# Editing a minibinder against a DUF6881 protein

The target is a DUF6881 domain-containing protein from Pseudomonadota, possibly just one domain of it: MNYIKVKWVHNFTDEPVWLYSELNDSREETRKVEIFPDGSYCYAYDEKSSGTTLLSITPLPTLEEIAEDPQFLPEEIQIGEFEEAWAKAVSG

The starting design is an 89-residue minibinder: QSLFELLAGSRSERQRRNAELIAELLEAAIEEGIISEADAREIASSLGKRKGKRFLSDARIVYLYLGRKYGEESRERAKRVLERLRRNQ

The two are predicted to dock like this:
Amino acid sequence: MNYIKVKWVHNFTDEPVWLYSELNDSREETRKVEIFPDGSYCYAYDEKSSGTTLLSITPLPTLEEIAEDPQFLPEEIQIGEFEEAWAKAVSG
Amino acid sequence: QSLFELLAGSRSERQRRNAELIAELLEAAIEEGIISEADAREIASSLGKRKGKRFLSDARIVYLYLGRKYGEESRERAKRVLERLRRNQ
Repeated sequence: MNYIKVKWVHNFTDEPVWLYSELNDSREETRKVEIFPDGSYCYAYDEKSSGTTLLSITPLPTLEEIAEDPQFLPEEIQIGEFEEAWAKAVSG
Repeated sequence: QSLFELLAGSRSERQRRNAELIAELLEAAIEEGIISEADAREIASSLGKRKGKRFLSDARIVYLYLGRKYGEESRERAKRVLERLRRNQ
């Protein structure tokens, strides 16, 4: 599994500003956390989701490809950072 | 060709469940007058042909499309439709 987070720079009040993804070897999302401007956390995985958050139907592009659009600021993270975000999303 | 068939293509079993939900969202949005059938088929086809070039999830792409083409109210209505569909699962 690989773990990434992406900052999404925009002026919407109801679209996520941070998106966390757990990716398998084929870069398919297996878990996702979205953090919104109001500080709320939403999640998605195969069986459940919250709010307006859903997994991508297709594999994610590479970090380099994501960064081609300057509104997205991707970085690789470790499982511990992902699990912290996940725990907040599923407990809230 | 159904909206689900346009979205699902040759996706994995895990991904087909989300394709069903996106298809249901688009179908409900057509029924409520949020989007035309022609535009819904166009975006479903575009999403189904994607090869991992987009970072945003298919749902986010639909929301942004609606905001751009139909205005912010349509984007908000579509989000409420999705939340309703999830409560009915």

The target's site includes an acidic patch (Asp14, Glu15, Glu34), a hydrophobic surface (Val6, Trp8, Phe12, Leu19, Ile66, Phe72) and a stretch from Ser49 to Pro61 that is mostly loop. All structures and effects here come from a prediction model, so real binding may differ.

Each mutant is built on and compared with the template, the best design so far. Edits are always to the binder.

## 1. Arg14Tyr+Ser57Gln+Arg86Asn

Binder Arg14, in helix 2, forms salt bridges with target Glu28 and Asp46. Binder Ser57, in a loop, rests against target Ser56, and binder Arg86, in helix 5, hydrogen-bonds to target Ser49. What happens when all three change?

Result: A large predicted loss, with no reliable pose. Removing two positive charges facing an acidic target may contribute, but no single edit can be blamed.

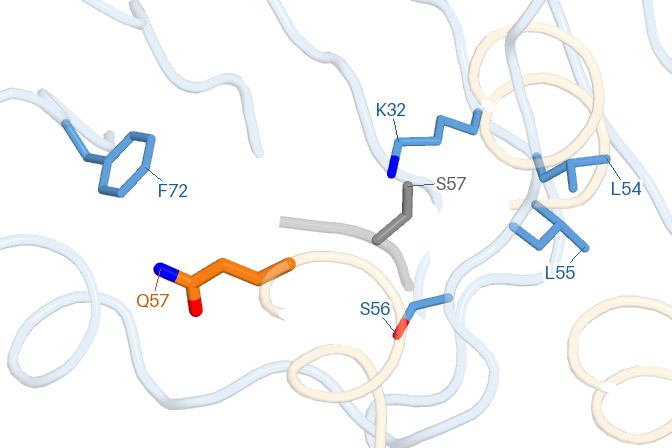
Ser57Gln laid onto the template's pose near target Leu54, Leu55 and Ser56, with the old side chain gray, the new one orange and target residues blue. Each close-up shows one of several predicted models, with close polar atoms joined by dashes; a bond that most other predictions lack is treated as absent in the text.

## 2. Arg17Gln+Asp58Tyr+Arg86Lys

Binder Arg17, in helix 2, touches target Glu47. Binder Asp58, in helix 4, hydrogen-bonds to the backbone of target Ile57, and binder Arg86 to target Ser49. How does this combination fare?

Result: Computed binding hardly moves, and the template stays. Gln17 still touches target Glu47, while Tyr58 loses the hydrogen bond and leans on target Ile57 and Thr58. Lys86 keeps its bond and adds others to the backbone of target Gly51 and Thr53. Gains and losses may cancel.

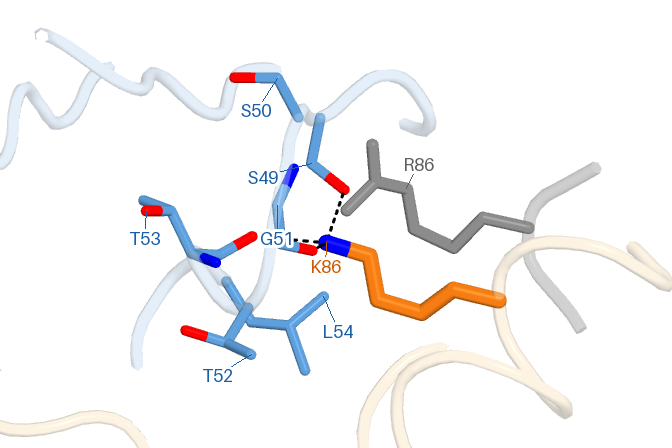
Arg86Lys beside target Ser49, Gly51, Thr53 and Leu54.

## 3. Asn18Met+Leu64Pro+Glu76Gln

Binder Asn18, in helix 2, grazes target Leu55 and Ile57. Binder Leu64, in helix 4, sits against target Trp8 and Phe12, and binder Glu76, in helix 5, lies near the like-charged target Asp14. Do the replacements help or hurt?

Result: They are expected to hurt badly, and the model cannot place the binder with confidence. Proline is a plausible suspect, since it disrupts helices and here replaces a hydrophobic contact.

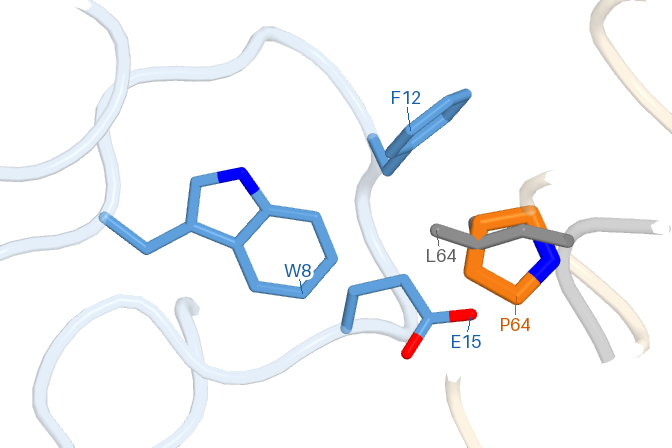
Leu64Pro with target Trp8, Phe12 and Glu15.

## 4. Arg60Tyr

Binder Arg60, in helix 4, forms salt bridges with target Glu15 and Glu34, hydrogen-bonds to target Thr52 and touches target Pro16 and Phe36. What does tyrosine do here?

Result: This edit alone is predicted to diminish binding sharply, leaving no dependable pose. Arginine's reach and positive charge probably tie these partners together in a way a neutral ring cannot.

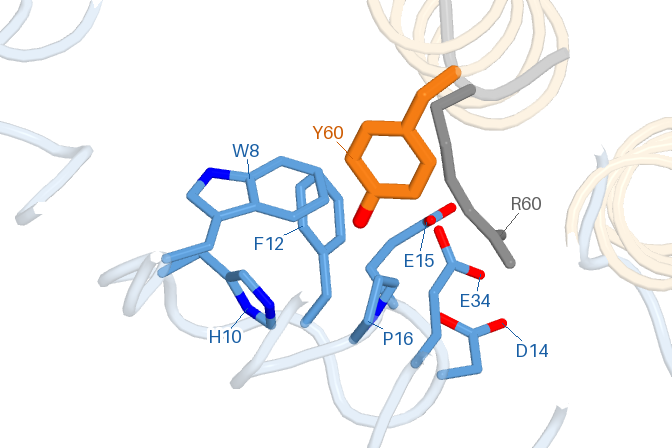
Arg60Tyr laid onto the template's pose near target Glu15, Pro16 and Glu34.

## 5. Arg50Asn+Asp58Pro+Arg75His

Binder Arg50, in a loop, brushes target Thr58, and binder Asp58 bonds to the backbone of target Ile57. Binder Arg75, in helix 5, lies against target Phe12 and pairs with target Asp14 and Glu15. Where does this mutant rank?

Result: It ranks far lower, and its pose is uncertain. Histidine is shorter than arginine and mostly neutral, so lost salt bridges could be responsible, as could proline's effect on the backbone.

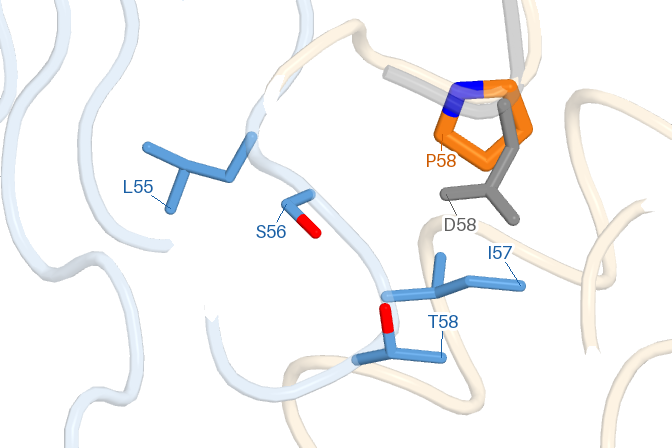
Asp58Pro beside target Ser56, Ile57 and Thr58.

## 6. Leu7Phe+Leu56Tyr+Lys79Glu

Binder Leu7, in helix 1, just reaches target Ile57, and binder Leu56, in a loop, contacts target Trp8 and Phe72. Binder Lys79, in helix 5, forms salt bridges with target Asp14 and Glu15. What follows from two added rings and a reversed charge?

Result: Computed binding goes down steeply, with no trustworthy pose. Glu79 would probably repel the acidic patch, though the bulkier rings may also interfere.

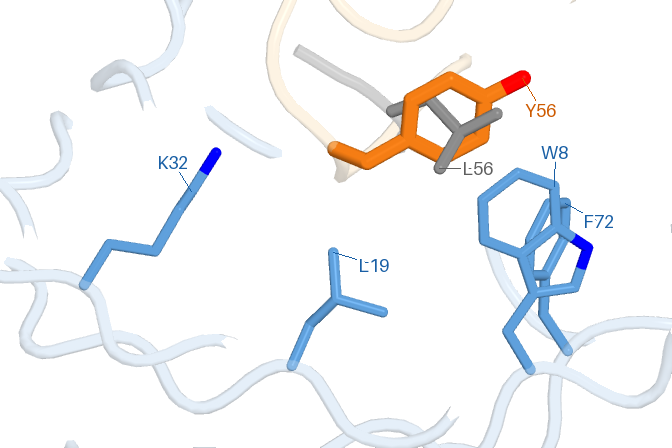
Leu56Tyr with target Trp8, Leu19 and Phe72.

## 7. Gly52Ala+Lys53Ser+Arg75Val

Binder loop residues Gly52 and Lys53 skim the target around Pro61, while binder Arg75 engages target Phe12, Asp14 and Glu15. How much do these edits matter?

Result: The mutant ranks far lower. Ala52 remains peripheral, and neither Ser53 nor Val75 holds a lasting contact. Losing Arg75's salt bridges is the likeliest cause, although that edit is not isolated.

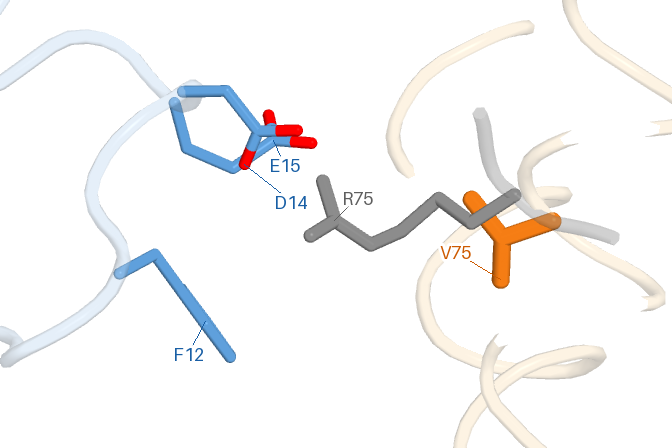
Arg75Val opposite target Phe12, Asp14 and Glu15.

## 8. Arg14Met+Leu64Glu+Arg75Asp

Binder Arg14 pairs with target Glu28 and Asp46, and binder Arg75 with target Asp14 and Glu15. Binder Leu64 covers target Trp8 and Phe12. How does the target respond to this shift in charge?

Result: The predicted loss is large, and no clear pose emerges. One new acid would face other acids and another would face aromatic rings, both probably poor matches.

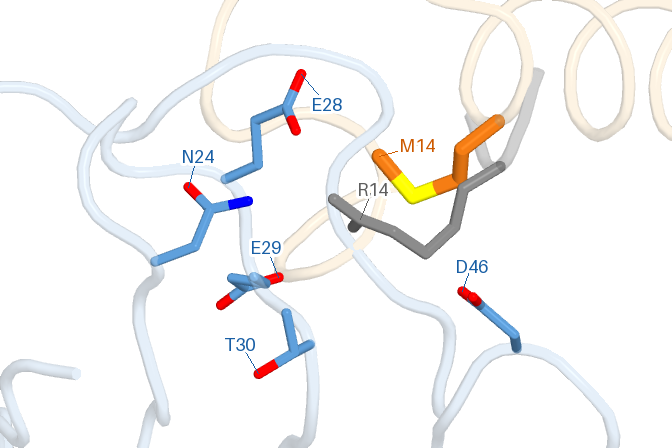
Arg14Met laid onto the template's pose near target Glu28, Glu29 and Asp46.

## 9. Lys79Asp

Binder Lys79 pairs with target Asp14 and Glu15, bonds to that aspartate's backbone and touches target Thr52. What does aspartate do in its place?

Result: It is expected to hurt severely, leaving the binder's placement in doubt. Repulsion from the acidic patch would explain both this and mutant 6. Neither shows whether the positive charge itself is needed.

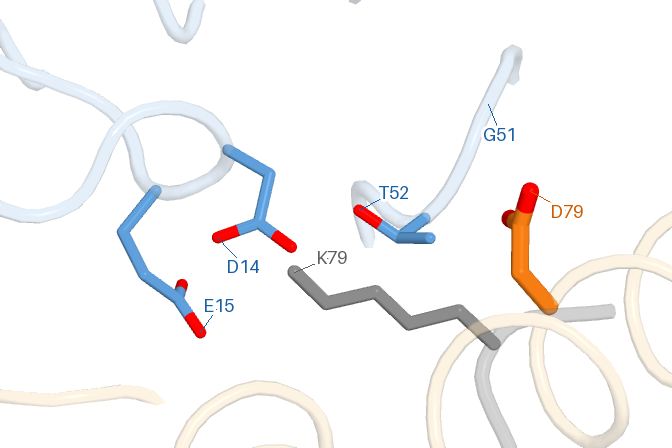
Lys79Asp near target Asp14, Glu15 and Thr52.

## 10. Gly52Ser+Arg60Pro+Glu76Gln

Binder Gly52 lightly touches target Pro59, Pro61 and Glu65. Binder Arg60 links target Glu15, Glu34 and Thr52, and binder Glu76 sits near target Asp14. What is the net effect?

Result: Computed binding goes far down. Gln76 gains a hydrogen bond to target Asp14 and Ser52 grazes target Glu65, but Pro60 makes no stable contact. Given mutant 4, losing Arg60 probably dominates.

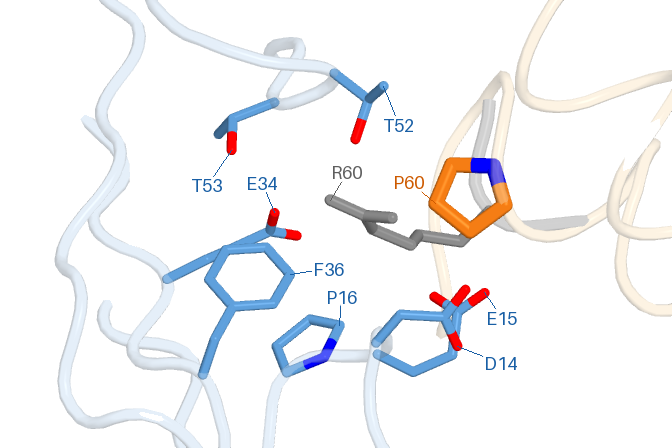
Arg60Pro with target Glu15, Pro16, Glu34 and Thr52.

## 11. Phe55Val

Binder Phe55, in a loop, nestles among target Val6, Leu19, Leu60, Ile66 and Phe72. Does its size matter?

Result: The mutant ranks about level, so the template is kept. Val55 retains target Val6, Ile66 and Phe72, and its backbone bonds to target Lys32. Binder Leu56 now reaches target Leu19, so the loop may compensate for the missing ring.

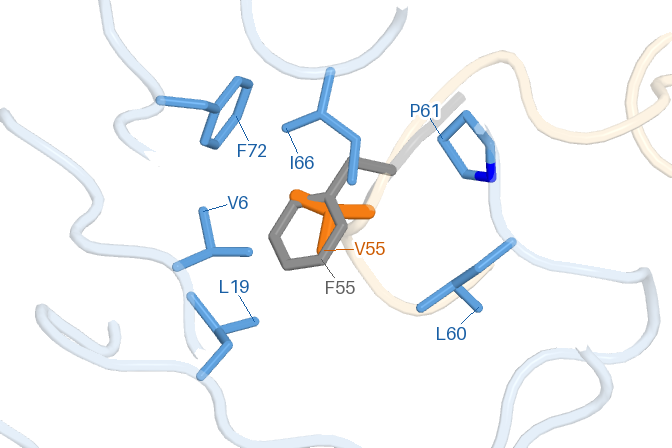
Phe55Val among target Val6, Leu19, Ile66 and Phe72.

## 12. Arg14Ala+Leu56Tyr+Tyr63Leu

Binder Arg14 pairs with target Glu28 and Asp46, and binder Leu56 meets target Trp8 and Phe72. Binder Tyr63, in helix 4, hydrogen-bonds to the backbone of target Thr52. What do these edits do together?

Result: They are predicted to diminish binding. The pose shifts, Ala14 and Leu63 have no persistent partners, and Tyr56 keeps only target Phe72. The loss could come from any of these changes.

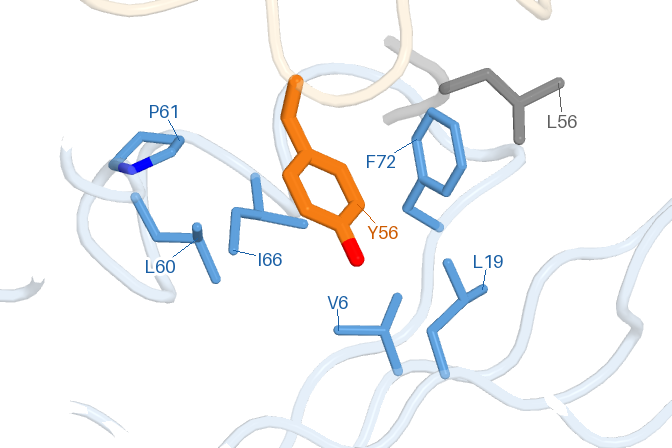
Leu56Tyr near target Leu19, Ile66 and Phe72, with the old binder laid onto the new pose.

## 13. Leu64Lys

Binder Leu64 lies against target Trp8 and Phe12. How does a positive charge fare here?

Result: Computed binding goes down. Lys64 finds no consistent contact. Together with the proline and glutamate mutants, this suggests that these rings prefer a nonpolar partner on an intact helix, despite the acids nearby.

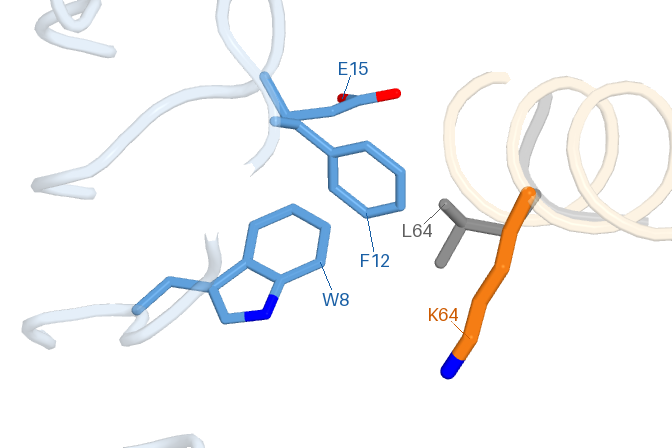
Leu64Lys beside target Trp8, Phe12 and Glu15.

## 14. Phe55Gln+Asp58Ser+Glu76Ile

Binder Phe55 occupies the hydrophobic surface around target Phe72, binder Asp58 bonds to the backbone of target Ile57, and binder Glu76 neighbors target Asp14. Which way does the balance tip?

Result: There is no clear predicted change, and the template stands. Gln55 still touches target Ile66 and Phe72, Ser58 only brushes target Ile57, and Ile76 has no regular contact. Position 55 again appears tolerant, though relieving repulsion at 76 could mask a cost.

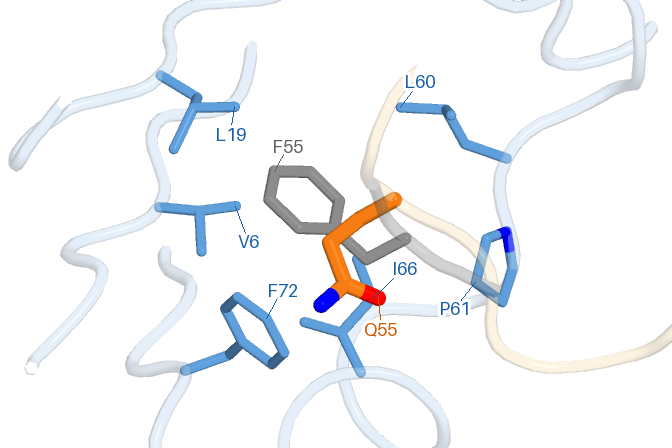
Phe55Gln among target Val6, Leu19, Ile66 and Phe72.

## 15. Arg86Lys

Binder Arg86 hydrogen-bonds to target Ser49. What does lysine do without the other edits of mutant 2?

Result: It is predicted to boost binding, and this mutant becomes the template. Lys86 keeps that bond, adds bonds to the backbone of target Ser50, Gly51 and Thr53, and touches target Leu54. Its compact ammonium tip probably fits this turn better than arginine's broad, flat end. The other edits in mutant 2 may have offset the benefit.

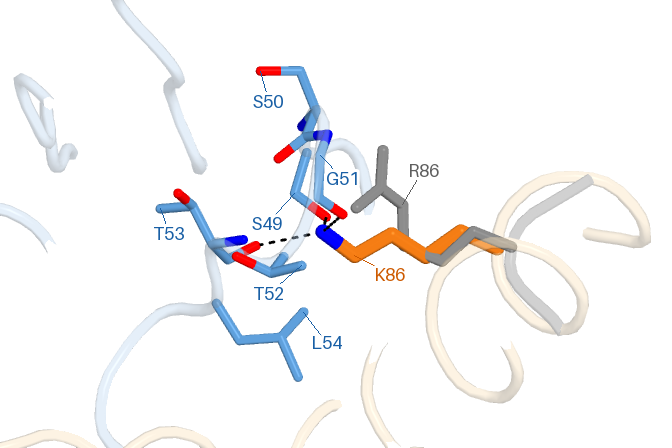
Arg86Lys with target Ser49, Ser50, Gly51, Thr53 and Leu54.

## 16. Arg11Lys+Tyr63Phe+Lys79Ile

In the new template, binder Arg11, in a loop, grazes target Ile57 and Thr58. Binder Tyr63 bonds to the backbone of target Thr52, and binder Lys79 pairs with target Asp14 and Glu15. How does this mutant compare?

Result: It ranks higher, and all three edits are carried forward. Lys11 has no lasting contact, Phe63 brushes target Glu15, and Ile79 rests on target Asp14. Elsewhere, binder Arg14 and Asn18 settle against target Ile57. With polar bonds lost, the contacts do not readily explain the gain, and no edit can take sole credit. Position 79 can evidently do without a positive charge in this setting.

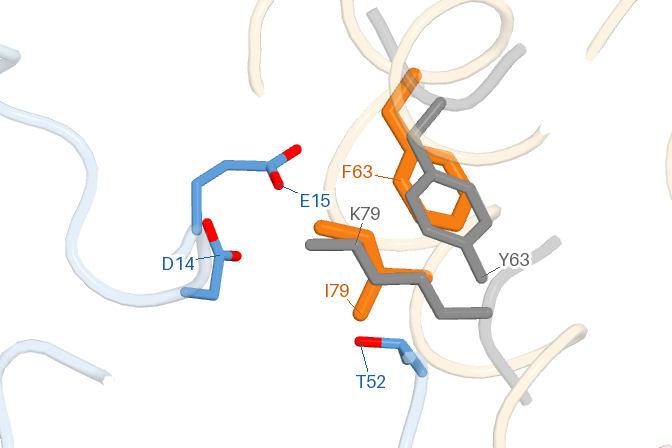
Lys79Ile+Tyr63Phe near target Asp14, Glu15 and Thr52.

## What this target wants

The best design carries Arg11Lys+Tyr63Phe+Lys79Ile+Arg86Lys and ranks far higher than the start, with a confidently predicted interface: QSLFELLAGSKSERQRRNAELIAELLEAAIEEGIISEADAREIASSLGKRKGKRFLSDARIVFLYLGRKYGEESRERAIRVLERLKRNQ

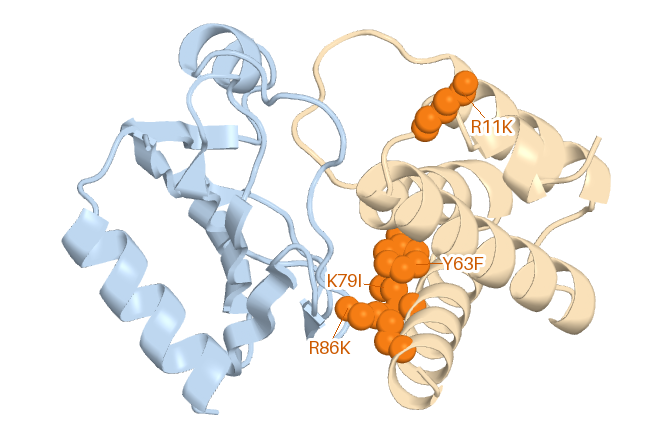
The whole final complex, with the target pale blue, the binder pale orange and side chains that differ from the start as orange spheres.

The predictions favor arginine at binder position 60, linking target Glu15, Glu34 and Thr52, and leucine at 64, against target Trp8 and Phe12. At 86 they favor lysine, bonding to the target backbone from Ser50 to Thr53. Binder Arg14, Leu56 and Arg75 also look worth keeping, though they are only ever changed alongside other residues.

There is more freedom at binder position 55, where valine ranks about level with phenylalanine, and at 79, which accepts lysine or, in the final combination, isoleucine. The predictions argue against an acid at 79 and a charge at 64 and, less directly, against an acid at 75 or proline in helix 4.